The target was a circadian clock KaiB family protein from Aquisalimonas lutea.

Target sequence: MSQVQSANTTLTLFVTGRAPRSERARAHLHAILREIGRDVESVREIDLLQQPLLTIEYGIFATPALLREDTADSRTILYGDLSDNASLRRFLLESDQ

Starting minibinder sequence: QIKIYFQGLDEAEVGQDNKALIERLRALASKGEISKSEVKKKSKKAFDRIVSGFKAQGKDTSNLEKIFDAYIDSDDFFFLPLPQQ

This is the structural model for those sequences.
């Protein structure tokens, strides 16, 4: 299932410092990326404590948040600690059905 | 066009994790490094996206919208209001 021909898809994980839920989200995301064969380093990680103005620029209002940008006009955000593996897997594989 | 999903999000837990970020943004505003007008504009835009996401999940957003309306005029308006803080 190689629908990941989304070469233009950008994944960004927004975190807040060492917050426990941010650390869990990173761990969950990395585990699922390895499981589905995607490069963990393909995910951009932004620590909003270090770059707080990006909170406003991207419109992120809670962390952890995983942003997927398929086009300039198509964005999907998943809020939460990413502990629901089925939902995260669906989010990453772009299963729209 | 923005789709928003939530998995296991507990509003109180999110508030705890984001408190440091809210304080950071407030400090920047007090130093004049953030325009309050720009923050209000972007926060309204982000809030509308959040509401759309909750509605897409069938959640009632009326209470959250009231809190945001009261919050946007307060001294604490620099970040998403924490619904249970």
């Amino acid at each position: 299932m190689s629908q990941v021909q989304s070469a233009n898809t950008t994944l960004t994980l927004f975190v807040t410092g060492r917050a426990p839920r941010s650390e869990r989200a990173r761990a969950h995301l990395h585990a699922i990326l390895r499981e589905i064969g995607r490069d963990v380093e393909s995910v951009r990680e932004i620590d909003l404590l270090q770059q707080p103005l990006l909170t406003i620029e991207y419109g992120i209002f809670a962390t952890p948040a995983l942003l997927r940008e398929d086009t300039a006009d198509s964005r999907t955000i998943l809020y939460g600690d990413l502990s629901d593996n089925a939902s995260l897997r669906r989010f990453l594989l772009e299963s729209d059905q | 066009q923005i789709k928003i999903y939530f998995q296991g999000l507990d509003e109180a837990e999110v508030g705890q994790d984001n408190k440091a970020l809210i304080e950071r943004l407030r400090a920047l505003a007090s130093k004049g490094e953030i325009s309050k007008s720009e923050v209000k504009k972007k926060s309204k835009k982000a809030f509308d996206r959040i509401v759309s996401g909750f509605k897409a999940q069938g959640k009632d957003t009326s209470n959250l919208e009231k809190i945001f309306d009261a919050y946007i005029d307060s001294d604490d308006f620099f970040f998403l209001p924490l619904p249970q803080q």

Every structure and outcome described here came from computational prediction, and none was measured.

In step 1, the replacements K3→E + I4→L in the binder's first strand left the prediction about level with the starting design. Neither version could be placed reliably on the target, so there were no contacts to compare. The starting design remained the running best.

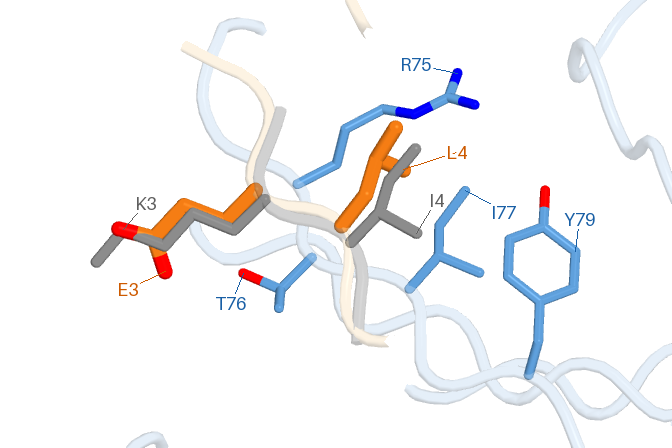
Binder K3→E + I4→L near target R75, T76, I77 and Y79, with old side chains in gray, new ones in orange and target residues in blue. In every panel, a dashed line is a polar contact in that particular model; some don't hold up in repeat predictions, and the text doesn't count them.

Step 2, Y5→F + E13→A + D17→A + I34→T, came out behind in the prediction. It removed a hydroxyl from the binder's first strand and two acidic groups from its first helix, and made a loop residue more polar. The binder's position remained uncertain, leaving the decline unexplained.

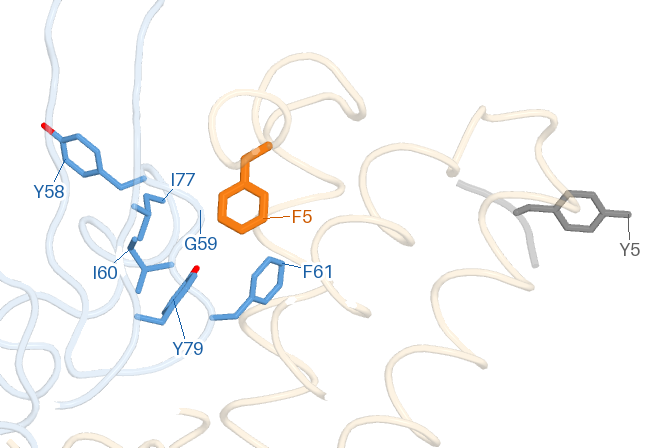
Binder Y5→F near target Y58, F61, I77 and Y79, with the old binder laid onto the new pose.

Y5→D + N18→Q, in step 3, also fell behind the starting design in the prediction. An aromatic strand residue became a small acid and a helix amide grew longer, but again no dependable contacts were available to interpret.

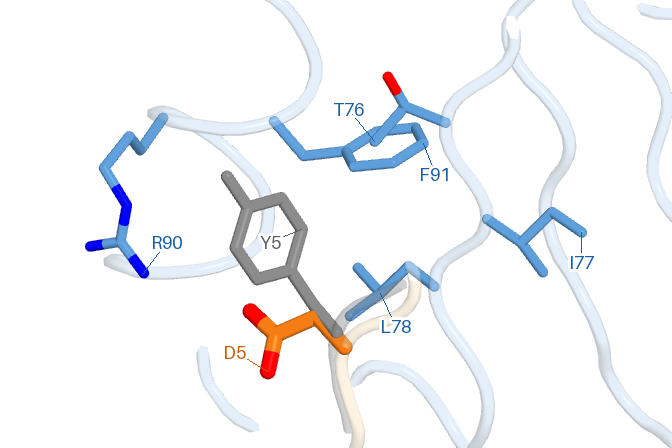
Binder Y5→D near target T76, I77, L78, R90 and F91.

Step 4 introduced Q7→N + E13→D and came out ahead in the prediction. The binder now had a defined position, its first strand paired with a target strand. Binder N7 lay against target L78, L82 and D84, made backbone-to-backbone hydrogen bonds with Y79, D81 and L82, and also bonded to the backbone of S83 and D84. Binder D13 formed a salt bridge with target R21. Each replacement shortened a side chain by one carbon, which may have set its polar group at a better distance, though neither was tested alone. Both entered the running best.

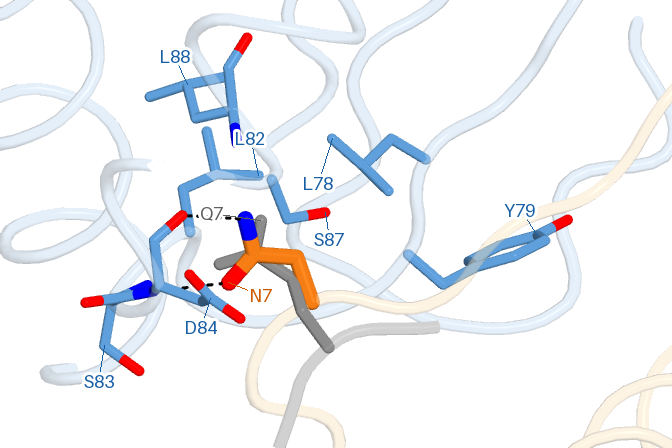
Binder Q7→N among target L78, Y79, L82, S83 and D84.

A weaker binder was expected from step 5, K3→R + F6→H + D17→N + R24→M. In the running best, binder K3 and D17 had formed salt bridges with target D96 and R21, respectively, while binder F6 touched target Y79 and binder R24 bonded to the backbone of target L49. The variant had no reliable placement. Removing the charges at binder positions 17 and 24 may have contributed, but the replacements could not be separated.

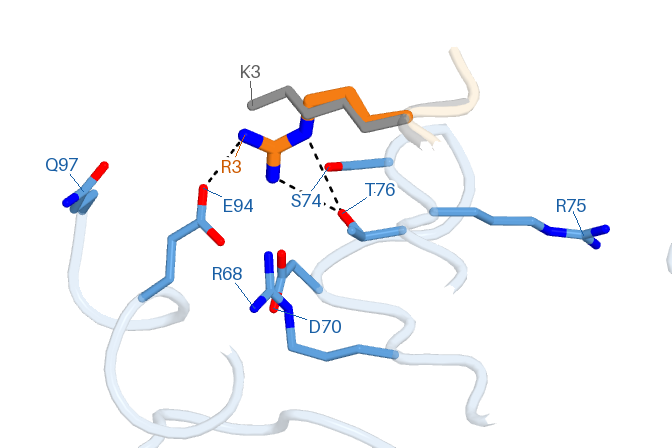
Binder K3→R near target S74, R75, T76 and E94.

In step 6, I2→T + L21→Q came out behind in the prediction. Binder I2 had rested against target R75 and I77, and binder L21 against target L48 and P52. Both replacements put polar groups where hydrocarbon side chains had packed, a possible reason why the binder's position became uncertain.

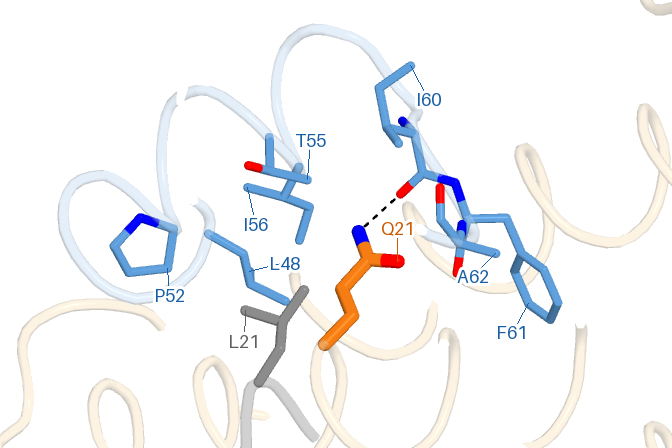
Binder L21→Q near target L48, P52, T55 and F61.

With I2→E + R24→Y, step 7 fell far behind in the prediction, and no dependable complex emerged. Glutamate brought a charge to a position beside the nonpolar target I77. Tyrosine probably could not reproduce the reach of binder R24, which had touched target P52 and bonded to the backbone of target L49. Either replacement could have been responsible.

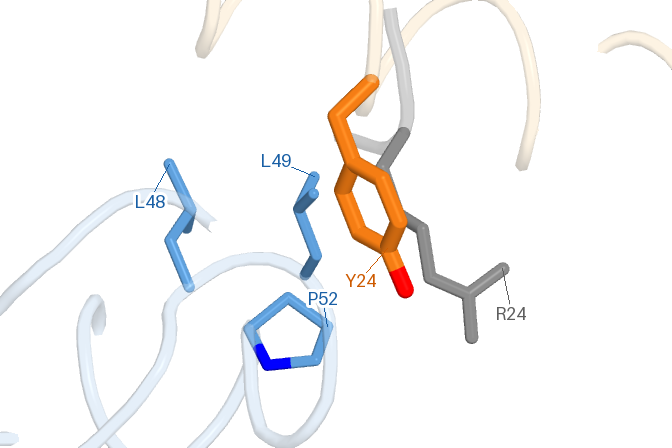
Binder R24→Y beside target L48, L49 and P52.

Step 8, I2→T + Y5→K + G8→N + K19→Y, was expected to give a much stronger binder. Binder K5 preserved the tyrosine's backbone pairing with target I77 and Y79 and added a salt bridge to target E94. Where binder G8 had only grazed a target loop, N8 hydrogen-bonded to that loop's D81 and S83. Binder T2 kept the isoleucine's contacts, and Y19 made no lasting contact. Elsewhere, binder N18 and L21 reached target F61, while binder D17 lost some contact with target A19 and R21. The new polar bonds plausibly drove the gain, although none was isolated. All four replacements were carried forward.

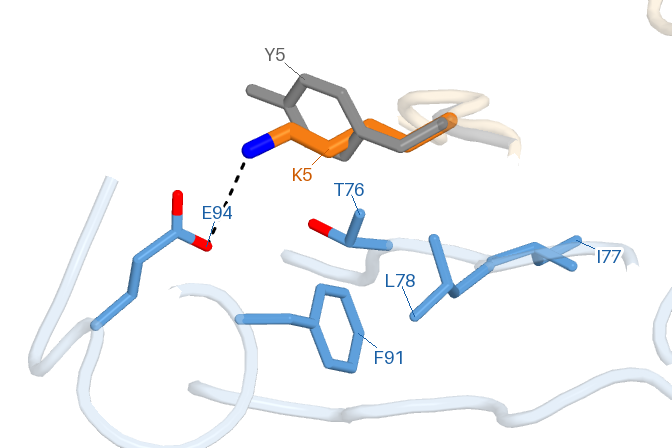
Binder Y5→K near target T76, I77, F91 and E94.

K5→Q + L21→F put step 9 far behind the new running best in the prediction. Binder Q5 maintained the strand pairing but, being neutral, lost the salt bridge to target E94. Binder F21 still touched target L48 and F61 but exchanged P52 and T55 for I56, and binder L25 also lost target P52. The missing charge, a ring too bulky for the site, or both may have accounted for the drop.

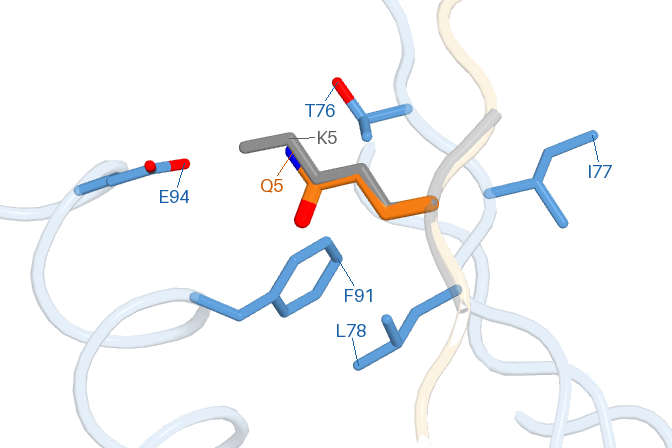
Binder K5→Q near target T76, I77, F91 and E94.

Step 10 combined D17→F + L21→N, and a much weaker binder was expected. Binder D17 had formed a salt bridge with target R21 and bonded to the backbone of target T63, while binder L21 had sat among target L48, P52, T55 and F61. With both replaced, the binder could no longer be placed reliably, perhaps because its helix had lost polar and nonpolar anchoring together.

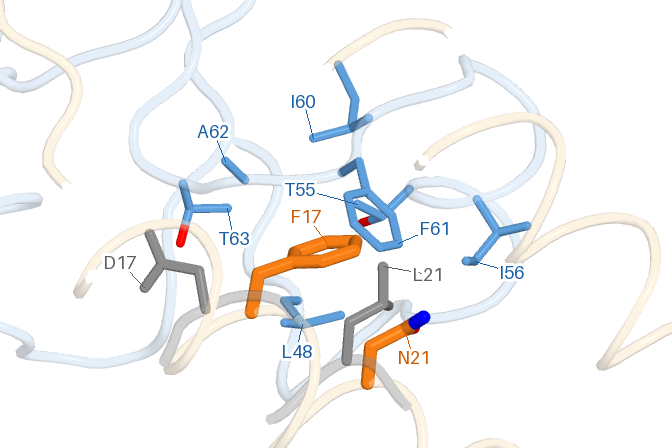
Binder D17→F + L21→N near target L48, T55, F61, A62 and T63.

In step 11, G15→I + D17→F came out ahead in the prediction. Binder F17 gave up the salt bridge and settled among target L48, T55, I60, F61, A62 and T63, a largely nonpolar patch suited to a phenyl ring. Binder N18 gained a hydrogen bond to the backbone of target F61, and binder N8 traded contacts with target D81 for a bond to target R21. Since binder I15 had no stable contact, F17 was the likelier source of the gain, which also cast suspicion on L21→N in step 10. Both G15→I and D17→F joined the running best.

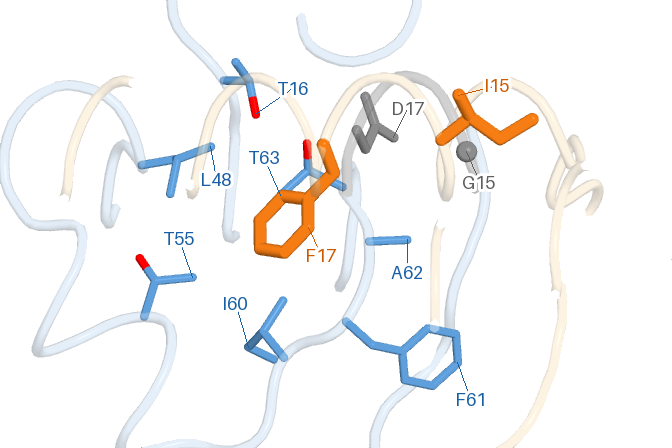
Binder G15→I + D17→F with target L48, T55, I60, F61, A62 and T63.

Step 12, I4→L + L9→R + D13→N + F17→Y, finished far behind in the prediction. The binder sat differently on the target, with its L4 against target F61 and Y79, while its R9, N13 and Y17 had no persistent partners. This cost the packing of binder L9 against target Y79 and G80, the salt bridge to target R21, and the contacts of binder F17. A tyrosine hydroxyl may have been hard to bury in the nonpolar patch, but the rearrangement could not be traced to one replacement.

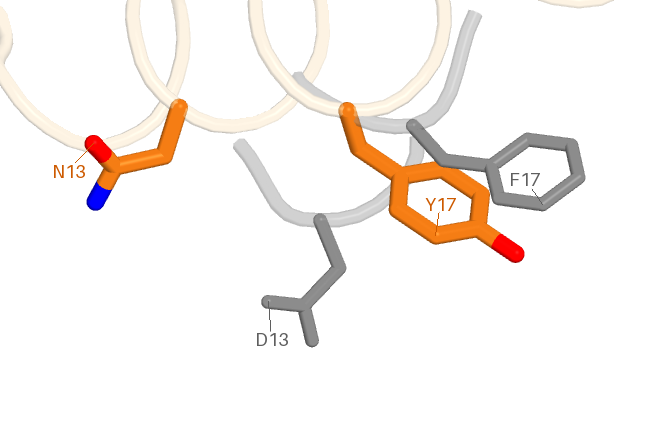
Binder D13→N + F17→Y, with the old binder laid onto the new pose and no target residue near enough to draw.

I4→Y + F17→W, in step 13, was expected to make a much weaker binder. Binder Y4 added target F61 and I77 to its contact with Y79, and binder W17 retained the phenylalanine's partners except target T55. These contacts did not readily explain so large a loss, although the bigger side chains may have fitted less comfortably.

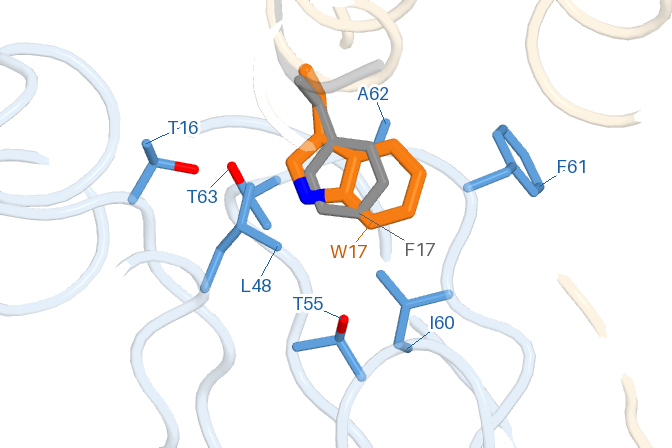
Binder F17→W near target L48, T55, I60, F61 and T63.

The prediction placed step 14, Q1→S + L21→Q, behind the running best. Binder S1 extended the backbone pairing to target D73. Binder Q21 exchanged the leucine's packing against target L48 and I56 for contact with P52 and hydrogen bonds to T55 and the L48 backbone. Binder D10 gained a salt bridge to target R21, but binder F17 and R49 lost target I60 and F61, respectively. Together with steps 6 and 10, this suggested that an amide was a poor substitute for binder L21.

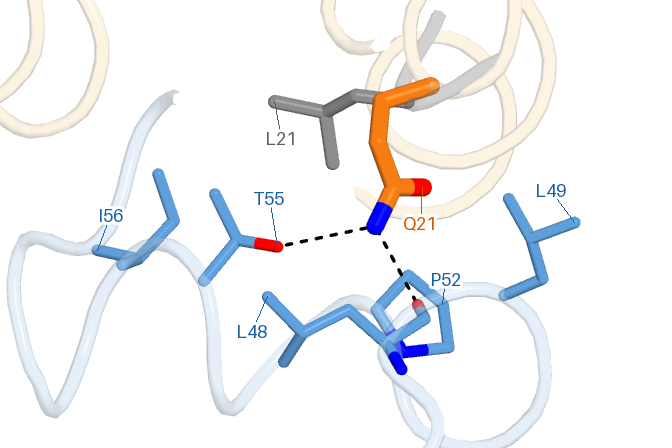
Binder L21→Q beside target L48, L49, P52, T55 and I56.

Step 15 made T2→W + I4→F and came out behind in the prediction. Binder W2 touched target L67 and R75 instead of I77, while binder F4 reached target I77 as well as Y79. The contacts gave no clear cause, but as in step 13, an aromatic residue at binder position 4 broadened the packing without the design benefiting.

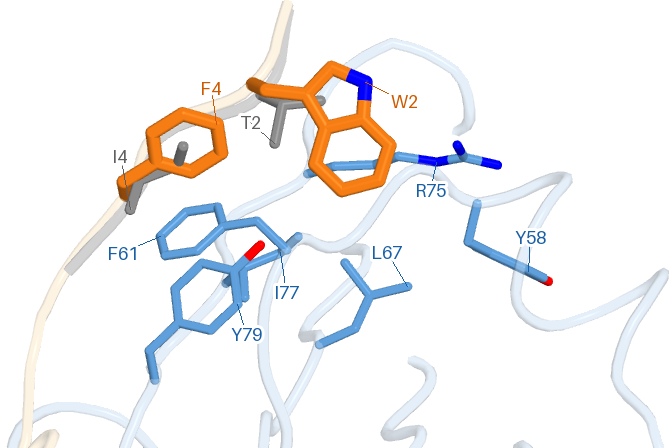
Binder T2→W + I4→F near target L67, R75, I77 and Y79.

After K5→Y + F6→E in step 16, predicted binding was essentially unchanged, and the running best was retained. Binder Y5 kept the backbone pairing but lost the salt bridge to target E94, and binder E6 only brushed target L78 and Y79. Apparently neither that salt bridge nor the ring of binder F6 was indispensable here, which made L21→F the more likely problem in step 9.

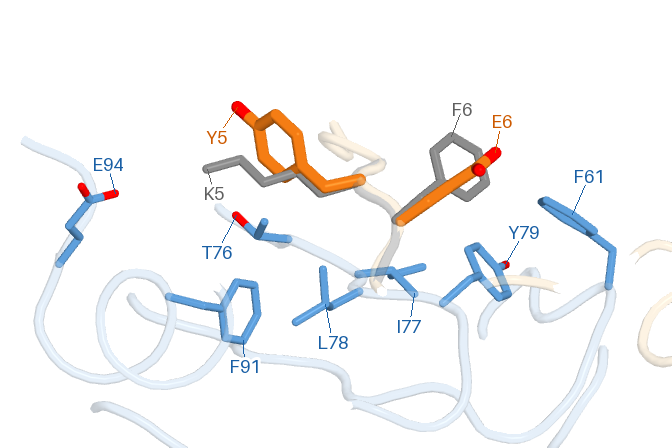
Binder K5→Y + F6→E near target T76, L78, Y79 and E94.

Step 17, V14→A + R49→L, was expected to yield a much weaker binder. Both original residues had touched target F61, from the binder's first and second helices. Binder L49 still did, joined by I50, but the smaller A14 merely grazed target A62, and binder N18 lost its hydrogen bond to the target F61 backbone. A looser fit of the first helix at this site was a plausible cause, though the lost arginine may also have mattered.

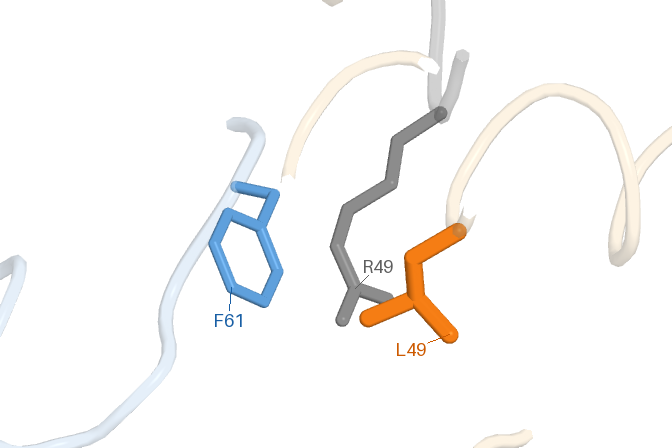
Binder R49→L beside target F61, with the old binder laid onto the new pose.

In step 18, N7→V + D13→H came out far behind in the prediction, and the binder lost its defined position. Valine lacked the amide with which binder N7 had bonded to the backbone of target S83 and D84. Histidine lacked the negative charge that had paired binder D13 with target R21. As in step 4, these positions changed together, so their separate importance remained unresolved.

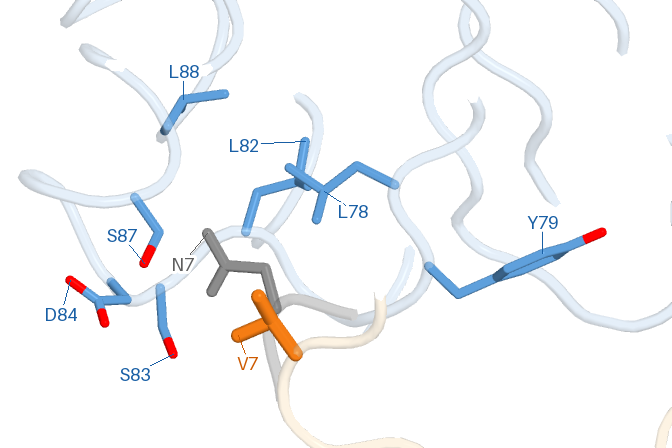
Binder N7→V near target L78, Y79, L82, S83 and D84.

The best design overall was that of step 11, carrying I2→T + Y5→K + Q7→N + G8→N + E13→D + G15→I + D17→F + K19→Y. Its interface was predicted with confidence, and it was expected to be a much stronger binder than the starting design.

Final sequence: QTKIKFNNLDEADVIQFNYALIERLRALASKGEISKSEVKKKSKKAFDRIVSGFKAQGKDTSNLEKIFDAYIDSDDFFFLPLPQQ

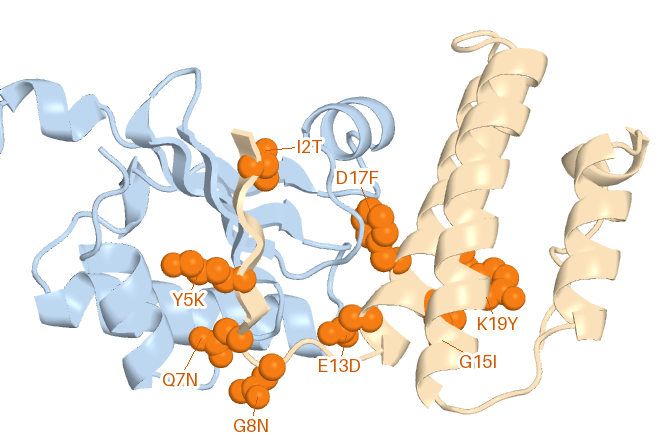
The final complex, with the target in pale blue, the binder in pale orange and side chains that differ from the start as orange spheres.

The predictions favored a binder whose residues 1 to 7 formed a strand, pairing through the backbone with target R75, I77 and Y79. They favored asparagine at binder positions 7 and 8, bonding to the target loop around S83, and a short acid at position 13, facing target R21. Positions 5 and 6 appeared more tolerant. On the first helix, the preferred residues were phenylalanine at 17, in the patch formed by target L48, T55 and I60 to T63, leucine at 21 against target L48 and I56, and valine at 14 against target F61. Binder N18 and R24 added hydrogen bonds to the target backbone, and binder L25 and L28 extended the nonpolar packing.

The predictions disfavored designs with an amide or aromatic ring at binder position 21, tyrosine or tryptophan at 17, aromatic residues at 4, or alanine at 14, as well as those lacking the N7 and D13 pair. Because every step combined replacements, these preferences remained inferences. Overall, they pointed to side chains matched in size and polarity to each site, since added bulk or extra contacts alone did not ensure better predicted binding.